Client: The target is the reductase subunit of a flavin-dependent monooxygenase from Streptomyces, possibly just one domain of it.

Target sequence: MIVRVTGTDVVIEGGDDLTRLHVATALAPDAATQVLCRARVGRLADDGTVLLDLEALRVRASEWDVPDGWGARWQAMIDFAGRKGWLSADGRSVQAHVEWEG

Starting nanobody, numbered sequentially: QVQLQESGGGLVQAGGSLRLSCAASGSIIGRSTVGWYRQAPGKQRELVAAIFYPGRIKYANSVKGRFTISRDNAANTVYLQMNSLKPEDTAVYYCNVRLPLFGPFVLNYWGQGTQVTVSS

Modelled complex:
Amino acid sequence: MIVRVTGTDVVIEGGDDLTRLHVATALAPDAATQVLCRARVGRLADDGTVLLDLEALRVRASEWDVPDGWGARWQAMIDFAGRKGWLSADGRSVQAHVEWEG
Amino acid sequence: QVQLQESGGGLVQAGGSLRLSCAASGSIIGRSTVGWYRQAPGKQRELVAAIFYPGRIKYANSVKGRFTISRDNAANTVYLQMNSLKPEDTAVYYCNVRLPLFGPFVLNYWGQGTQVTVSS
């Protein structure tokens, strides 16, 4: 799954691929932060990663038709991230790498 | 563990052409951000061209219109076609493969580099 930050919105690419998750953008960090905040999808962390809101991602990634069993694979992805220590303390957000394309 | 092997470097006259190849030991090219970087003596390594997964291409301004990055996912290989070569293009060229996975984790592989020398 790729969380693409455009000049106007956040777009999910490869929502079926729950084996990977990262943010991609051609925007500068300040502009990308503004779009993420406005969309309520996440925020840029001090270490240069993004904290992504899991419920916001789930809603956007499943807005259209998804394959049978997607919900179970989504939960398995969250469980894996929890075992690795990549969830926020409240379990609502997940850490993701950013690919800066600009 | 993935290994990258560059080939196709060498000595060429200005205005000439070279084609660099980067073969990966594992089947990752189609799932990765792939790129070519170069480093001239006394300079920092700089981006030449990249294919950002799943397909967005970027070129450095200095090579735009002269260089073409491509890949063959079945052959697990990345290419750099270099046309209209200039002495300024003289550098060691490095293949890079980056696979963002999950959390902060990125698999990041570099080749050993191949020398390109452009004589006037």

Consultant: All structures and binding outcomes here are computed rather than measured.

Client: The first trial puts L99->I, P100->F and L101->V into the nanobody's CDR3. What happens?

Consultant: Computed binding stays about level, so the starting design remains the running best. F100 keeps proline's contacts with target H22, H97 and E99 and adds a backbone hydrogen bond to R20. V101, however, loses the backbone pairing with target L21, and these effects may cancel. Position 99 only grazes the target either way.

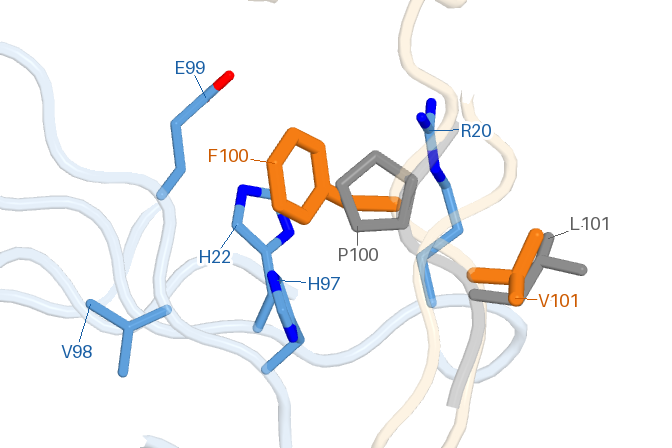
P100->F and L101->V near target R20, H22 and H97, with old side chains gray, new ones orange and target residues blue. The close-ups each come from a single predicted structure, whose polar contacts are dashed; a bond that most other predictions lack is treated as absent in the text.

Client: What about G103->L with P104->S?

Consultant: That pair underperforms in silico and is dropped. L103 reaches target L21, W86 and V94 through A96, but S104 gives up proline's close contact with W86 and Q95. Losing that nonpolar cover may outweigh the gain, or leucine may be too bulky at 103.

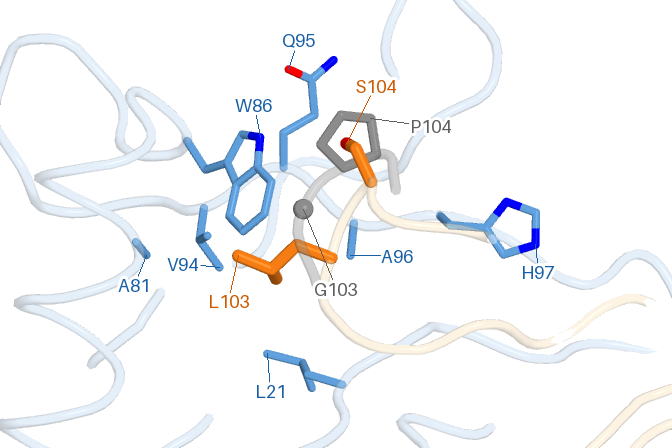
G103->L and P104->S beside target L21, W86 and Q95.

Client: And P100->W with F102->Y?

Consultant: This variant is predicted to bind more tightly and becomes the running best. W100 keeps proline's partners and adds hydrogen bonds to target H22 and, through its backbone, R20. Y102 stays in the largely hydrophobic pocket around target L21, M77 and W86, now also touching F80 and hydrogen bonding to the L18 backbone. Either edit could be responsible.

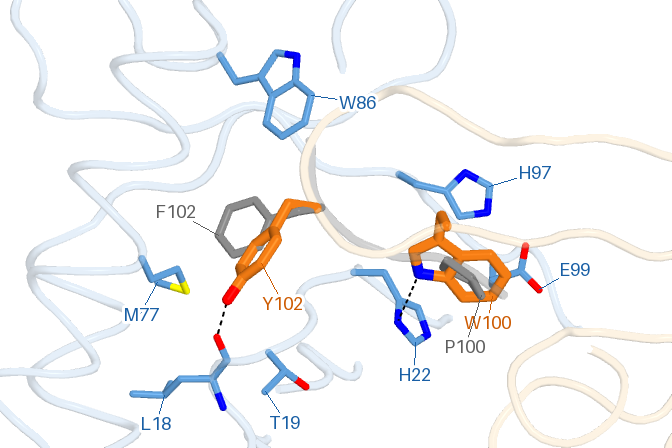
F102->Y and P100->W among target L18, H22, M77 and W86.

Client: How do G103->A, P104->L and F105->E do on top of that?

Consultant: They come out ahead in the prediction and are carried forward. Glycine paired only with the backbone of target H97, whereas A103 also pairs with L21 and touches W86. L104 extends proline's reach to target A96 and H97, and E105 rests against W86, where phenylalanine had no steady contact. The loop probably sits more snugly, although W100 loses its hydrogen bond to target H22.

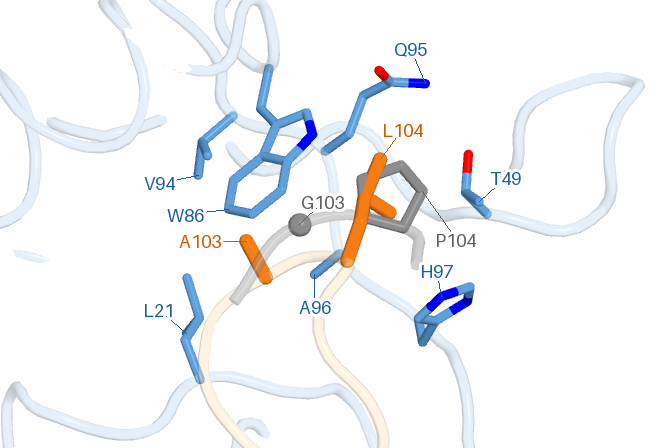
P104->L and G103->A beside target L21, W86, A96 and H97.

Client: Next come Y53->D, W100->N and E105->K.

Consultant: Computed binding goes down sharply, and the running best stands. In CDR2, D53 trades tyrosine's contact with target I2 and R20 for a salt bridge to R20. N100 makes hydrogen bonds but covers less of target H97 through E99, and K105 scarcely reaches W86. The new polar contacts apparently cannot replace the lost surface.

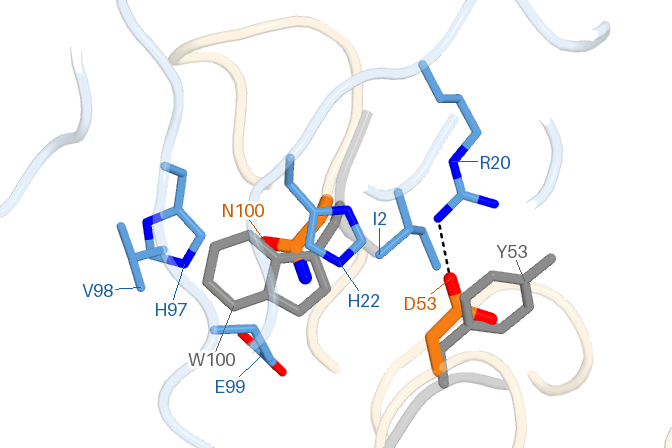
W100->N and Y53->D near target I2, R20, H22 and E99.

Client: What do R31->A and P54->V do?

Consultant: They are predicted to destabilize the complex considerably and are discarded. In CDR1, A31 keeps the backbone hydrogen bond to target R20 and removes a positive charge beside it. V54 meets target R4, which proline only brushed. Nanobody T33 loses some contact with target E99, but the contacts hardly explain so large a drop.

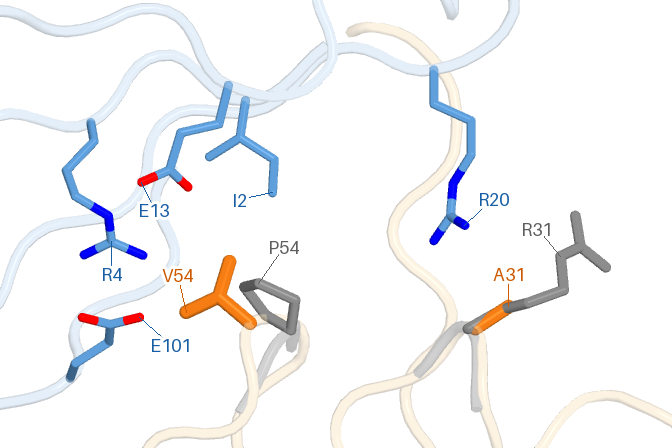
P54->V and R31->A near target R4, E13 and R20.

Client: How about L101->M and Y102->R?

Consultant: The variant falls far behind the running best in the prediction. M101 preserves the backbone pairing with target L21. R102 hydrogen bonds to the target T19 backbone but loses tyrosine's contacts with R20, L21, M77, A81 and W86. A charged, flexible chain probably suits this hydrophobic pocket poorly.

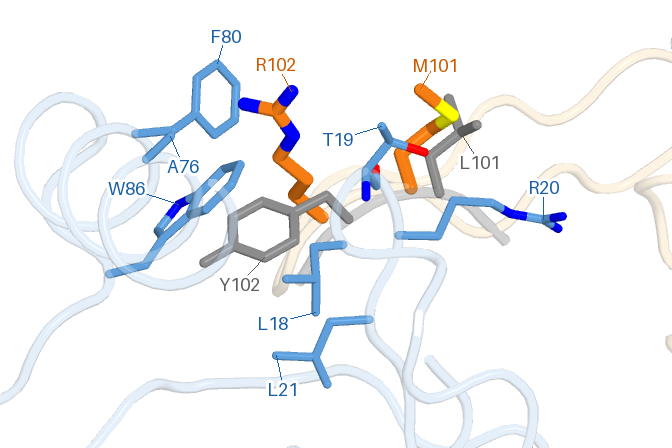
Y102->R and L101->M near target T19, L21, F80 and W86.

Client: And Y102->R together with R56->Y and W100->Y?

Consultant: That underperforms badly in silico too, with no reliable placement from which to read new contacts. The edits remove R56's salt bridge to target E101, shrink the ring lying over target H22 and H97, and again take the aromatic out of the pocket. Nothing is kept.

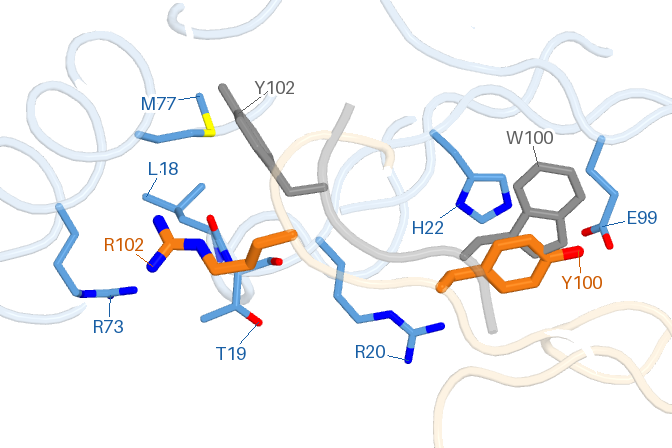
Y102->R and W100->Y overlaid on the earlier design's pose, near target T19, H22, M77 and E99.

Client: What happens with R31->E, Y102->F and L107->E?

Consultant: These edits are predicted to stabilize the complex, giving a new running best. E31 turns a like-charge encounter with target R20 into a salt bridge, a plausible source of the gain, though it is not isolated. F102 fills the same pocket as tyrosine without the hydrogen bond to the target M77 backbone, so the hydroxyl seems dispensable. Position 107 has no steady target contact before or after.

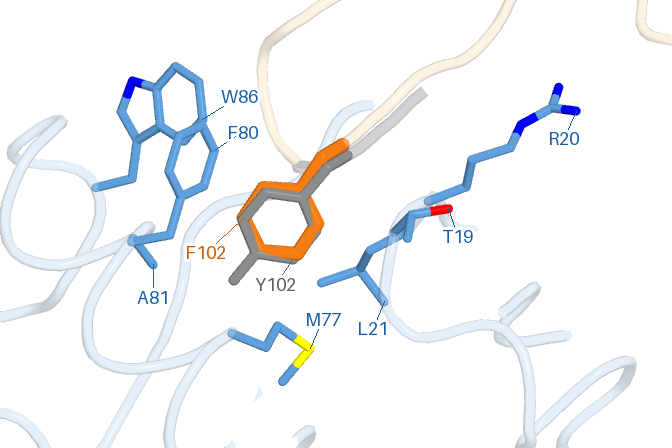
Y102->F amid target L21, M77, F80, A81 and W86.

Client: Then W100->Y with F102->P?

Consultant: This pair is predicted to bind far more weakly and is set aside. Y100 keeps most of tryptophan's partners but loses target V98 and the backbone bond to R20. P102 retains only target T19, R20 and F80, and the backbone pairing of nanobody L101 and A103 with the target disappears. Proline may both underfill the pocket and distort the loop.

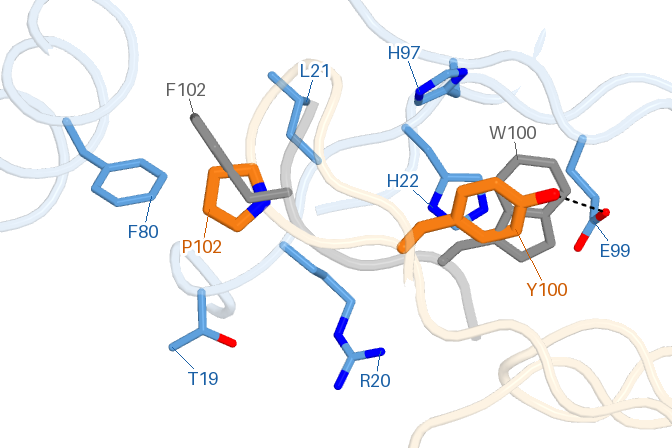
F102->P and W100->Y near target R20, L21, H22 and F80.

Client: What of T33->V, F102->L and E105->V?

Consultant: Computed binding drops steeply, so the running best holds. The modelled arrangement is too uncertain to give new contacts. Valine cannot make T33's side-chain hydrogen bond to target E99, leucine offers the pocket less surface than phenylalanine, and E105's contact with target W86 may change. Any of these could matter.

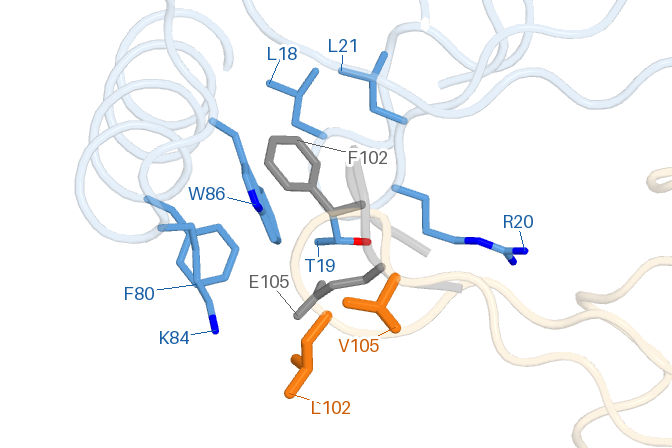
F102->L and E105->V overlaid on the earlier design's pose, near target L21, F80 and W86.

Client: How does E31->S fare with L101->Y?

Consultant: It comes out well behind in the prediction and is not adopted. Both positions keep their backbone bonds, to target R20 and L21 respectively, but S31 loses the salt bridge to R20. That fits a preference for an acid at 31, though tyrosine at 101 may contribute to the drop.

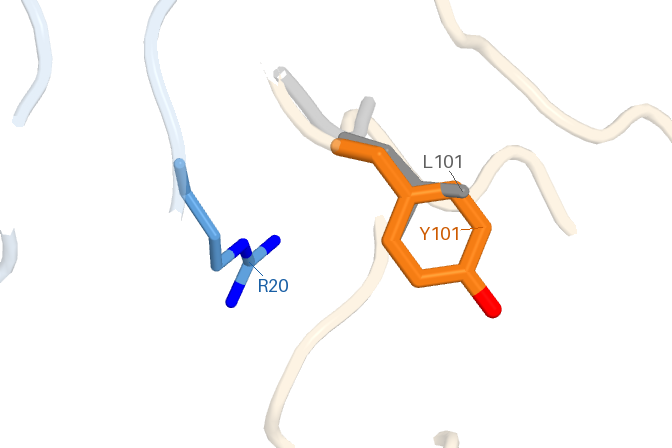
L101->Y beside target R20.

Client: And P54->I, L101->G and A103->D?

Consultant: The variant heavily underperforms the running best in silico and settles into no trustworthy position. Glycine could loosen the stretch paired with target L21, while aspartate would put a charge where alanine touches target W86. P54 only skimmed the target, so any effect there might come through loop shape.

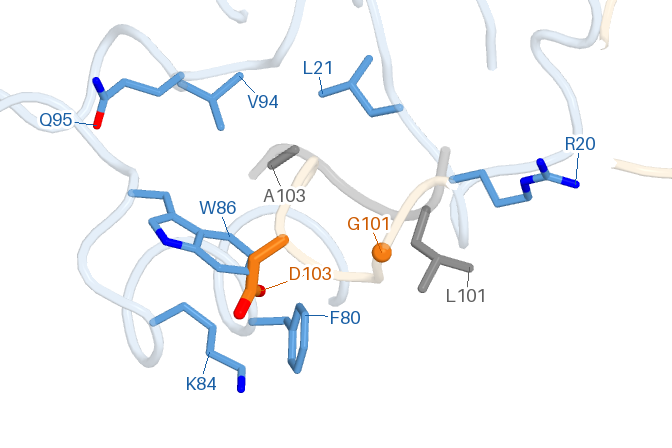
A103->D and L101->G overlaid on the earlier design's pose, near target R20, L21 and W86.

Client: What about Y53->D, W100->M and L104->F?

Consultant: Much weaker binding is predicted, with the binding geometry left in doubt, so these are dropped. The edits remove the rings lying against target I2 and R20 and against H22 through to E99 in the neighbouring strands. Phenylalanine might also crowd leucine's place by target W86 and Q95.

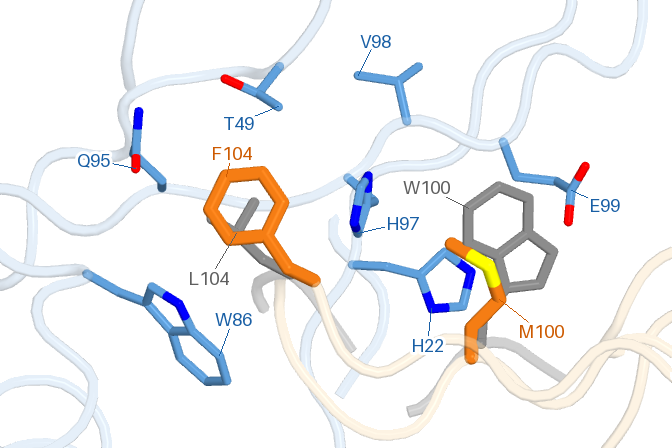
W100->M and L104->F near target H22, W86, Q95 and H97.

Client: How do F52->N, F102->L and E105->K compare?

Consultant: They are predicted to destabilize the complex severely, and the running best is unchanged. No dependable structure emerges. Asparagine removes the ring that lay against target E99 and E101. F102->L and E105->K have each appeared in another poor variant, but always with other edits, so the cause stays open.

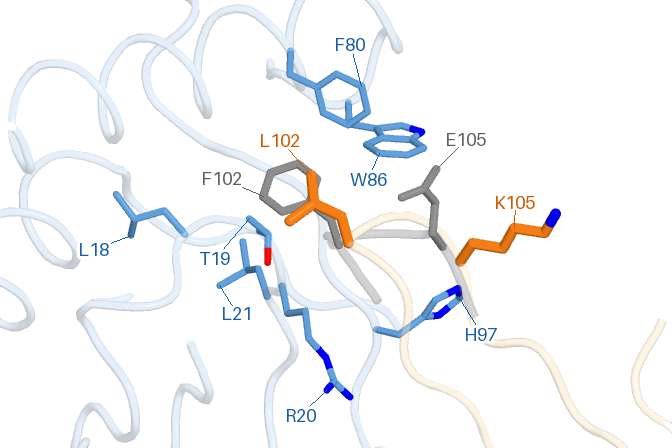
F102->L and E105->K overlaid on the earlier design's pose, near target L21, F80 and W86.

Client: And F52->I, A103->M and L104->P?

Consultant: Computed binding goes down a long way, again without a credible placement, and the edits are discarded. I52 lacks the ring that met target E99 and E101, and methionine may overfill alanine's space beside target W86. Proline served at 104 in earlier designs, but it may give up leucine's contacts with target A96 and H97.

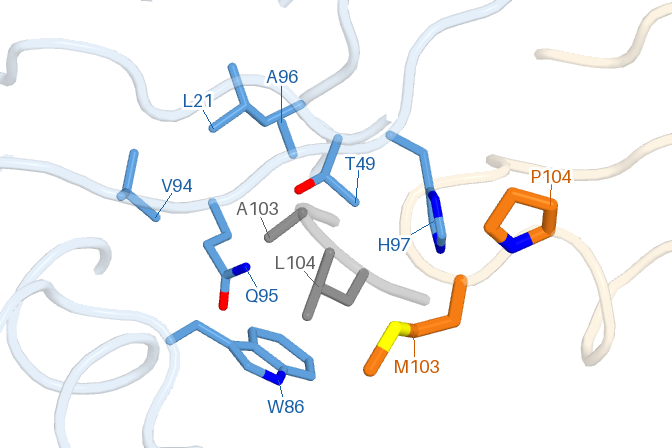
A103->M and L104->P overlaid on the earlier design's pose, near target L21, W86 and H97.

Client: Which design is best overall?

Consultant: The one from the ninth trial, which carries R31->E, P100->W, G103->A, P104->L, F105->E and L107->E, with phenylalanine restored at 102. It is predicted to bind far more tightly than the start, and its interface is modelled with confidence.

Final sequence: QVQLQESGGGLVQAGGSLRLSCAASGSIIGESTVGWYRQAPGKQRELVAAIFYPGRIKYANSVKGRFTISRDNAANTVYLQMNSLKPEDTAVYYCNVRLWLFALEVENYWGQGTQVTVSS

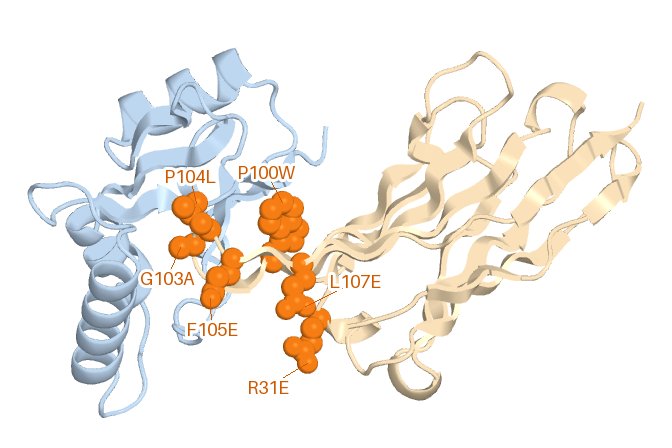
The whole final complex, with the target pale blue, the nanobody pale orange and side chains that differ from the start as orange spheres.

Client: So what does this target want from a binder?

Consultant: The predictions favor a CDR3 whose backbone pairs with target L21 and H97 through positions 101 and 103. They favor an aromatic at 102, in the pocket of target L21, M77, F80, A81 and W86, and tryptophan at 100, across target H22 and H97 through E99. Leucine at 101, a small alanine at 103, and leucine at 104 and glutamate at 105 against target W86 complete the loop.

Around it, they favor an acid at 31 facing target R20, a hydrogen-bonding threonine at 33 for target E99, aromatics at 52 and 53, and arginine at 56 for target E101.

They disfavor arginine, proline or leucine at 102, bulk or charge at 103, smaller residues at 100, and replacing P54 or the CDR2 rings. Every trial combines edits, so these single-position preferences remain inferences.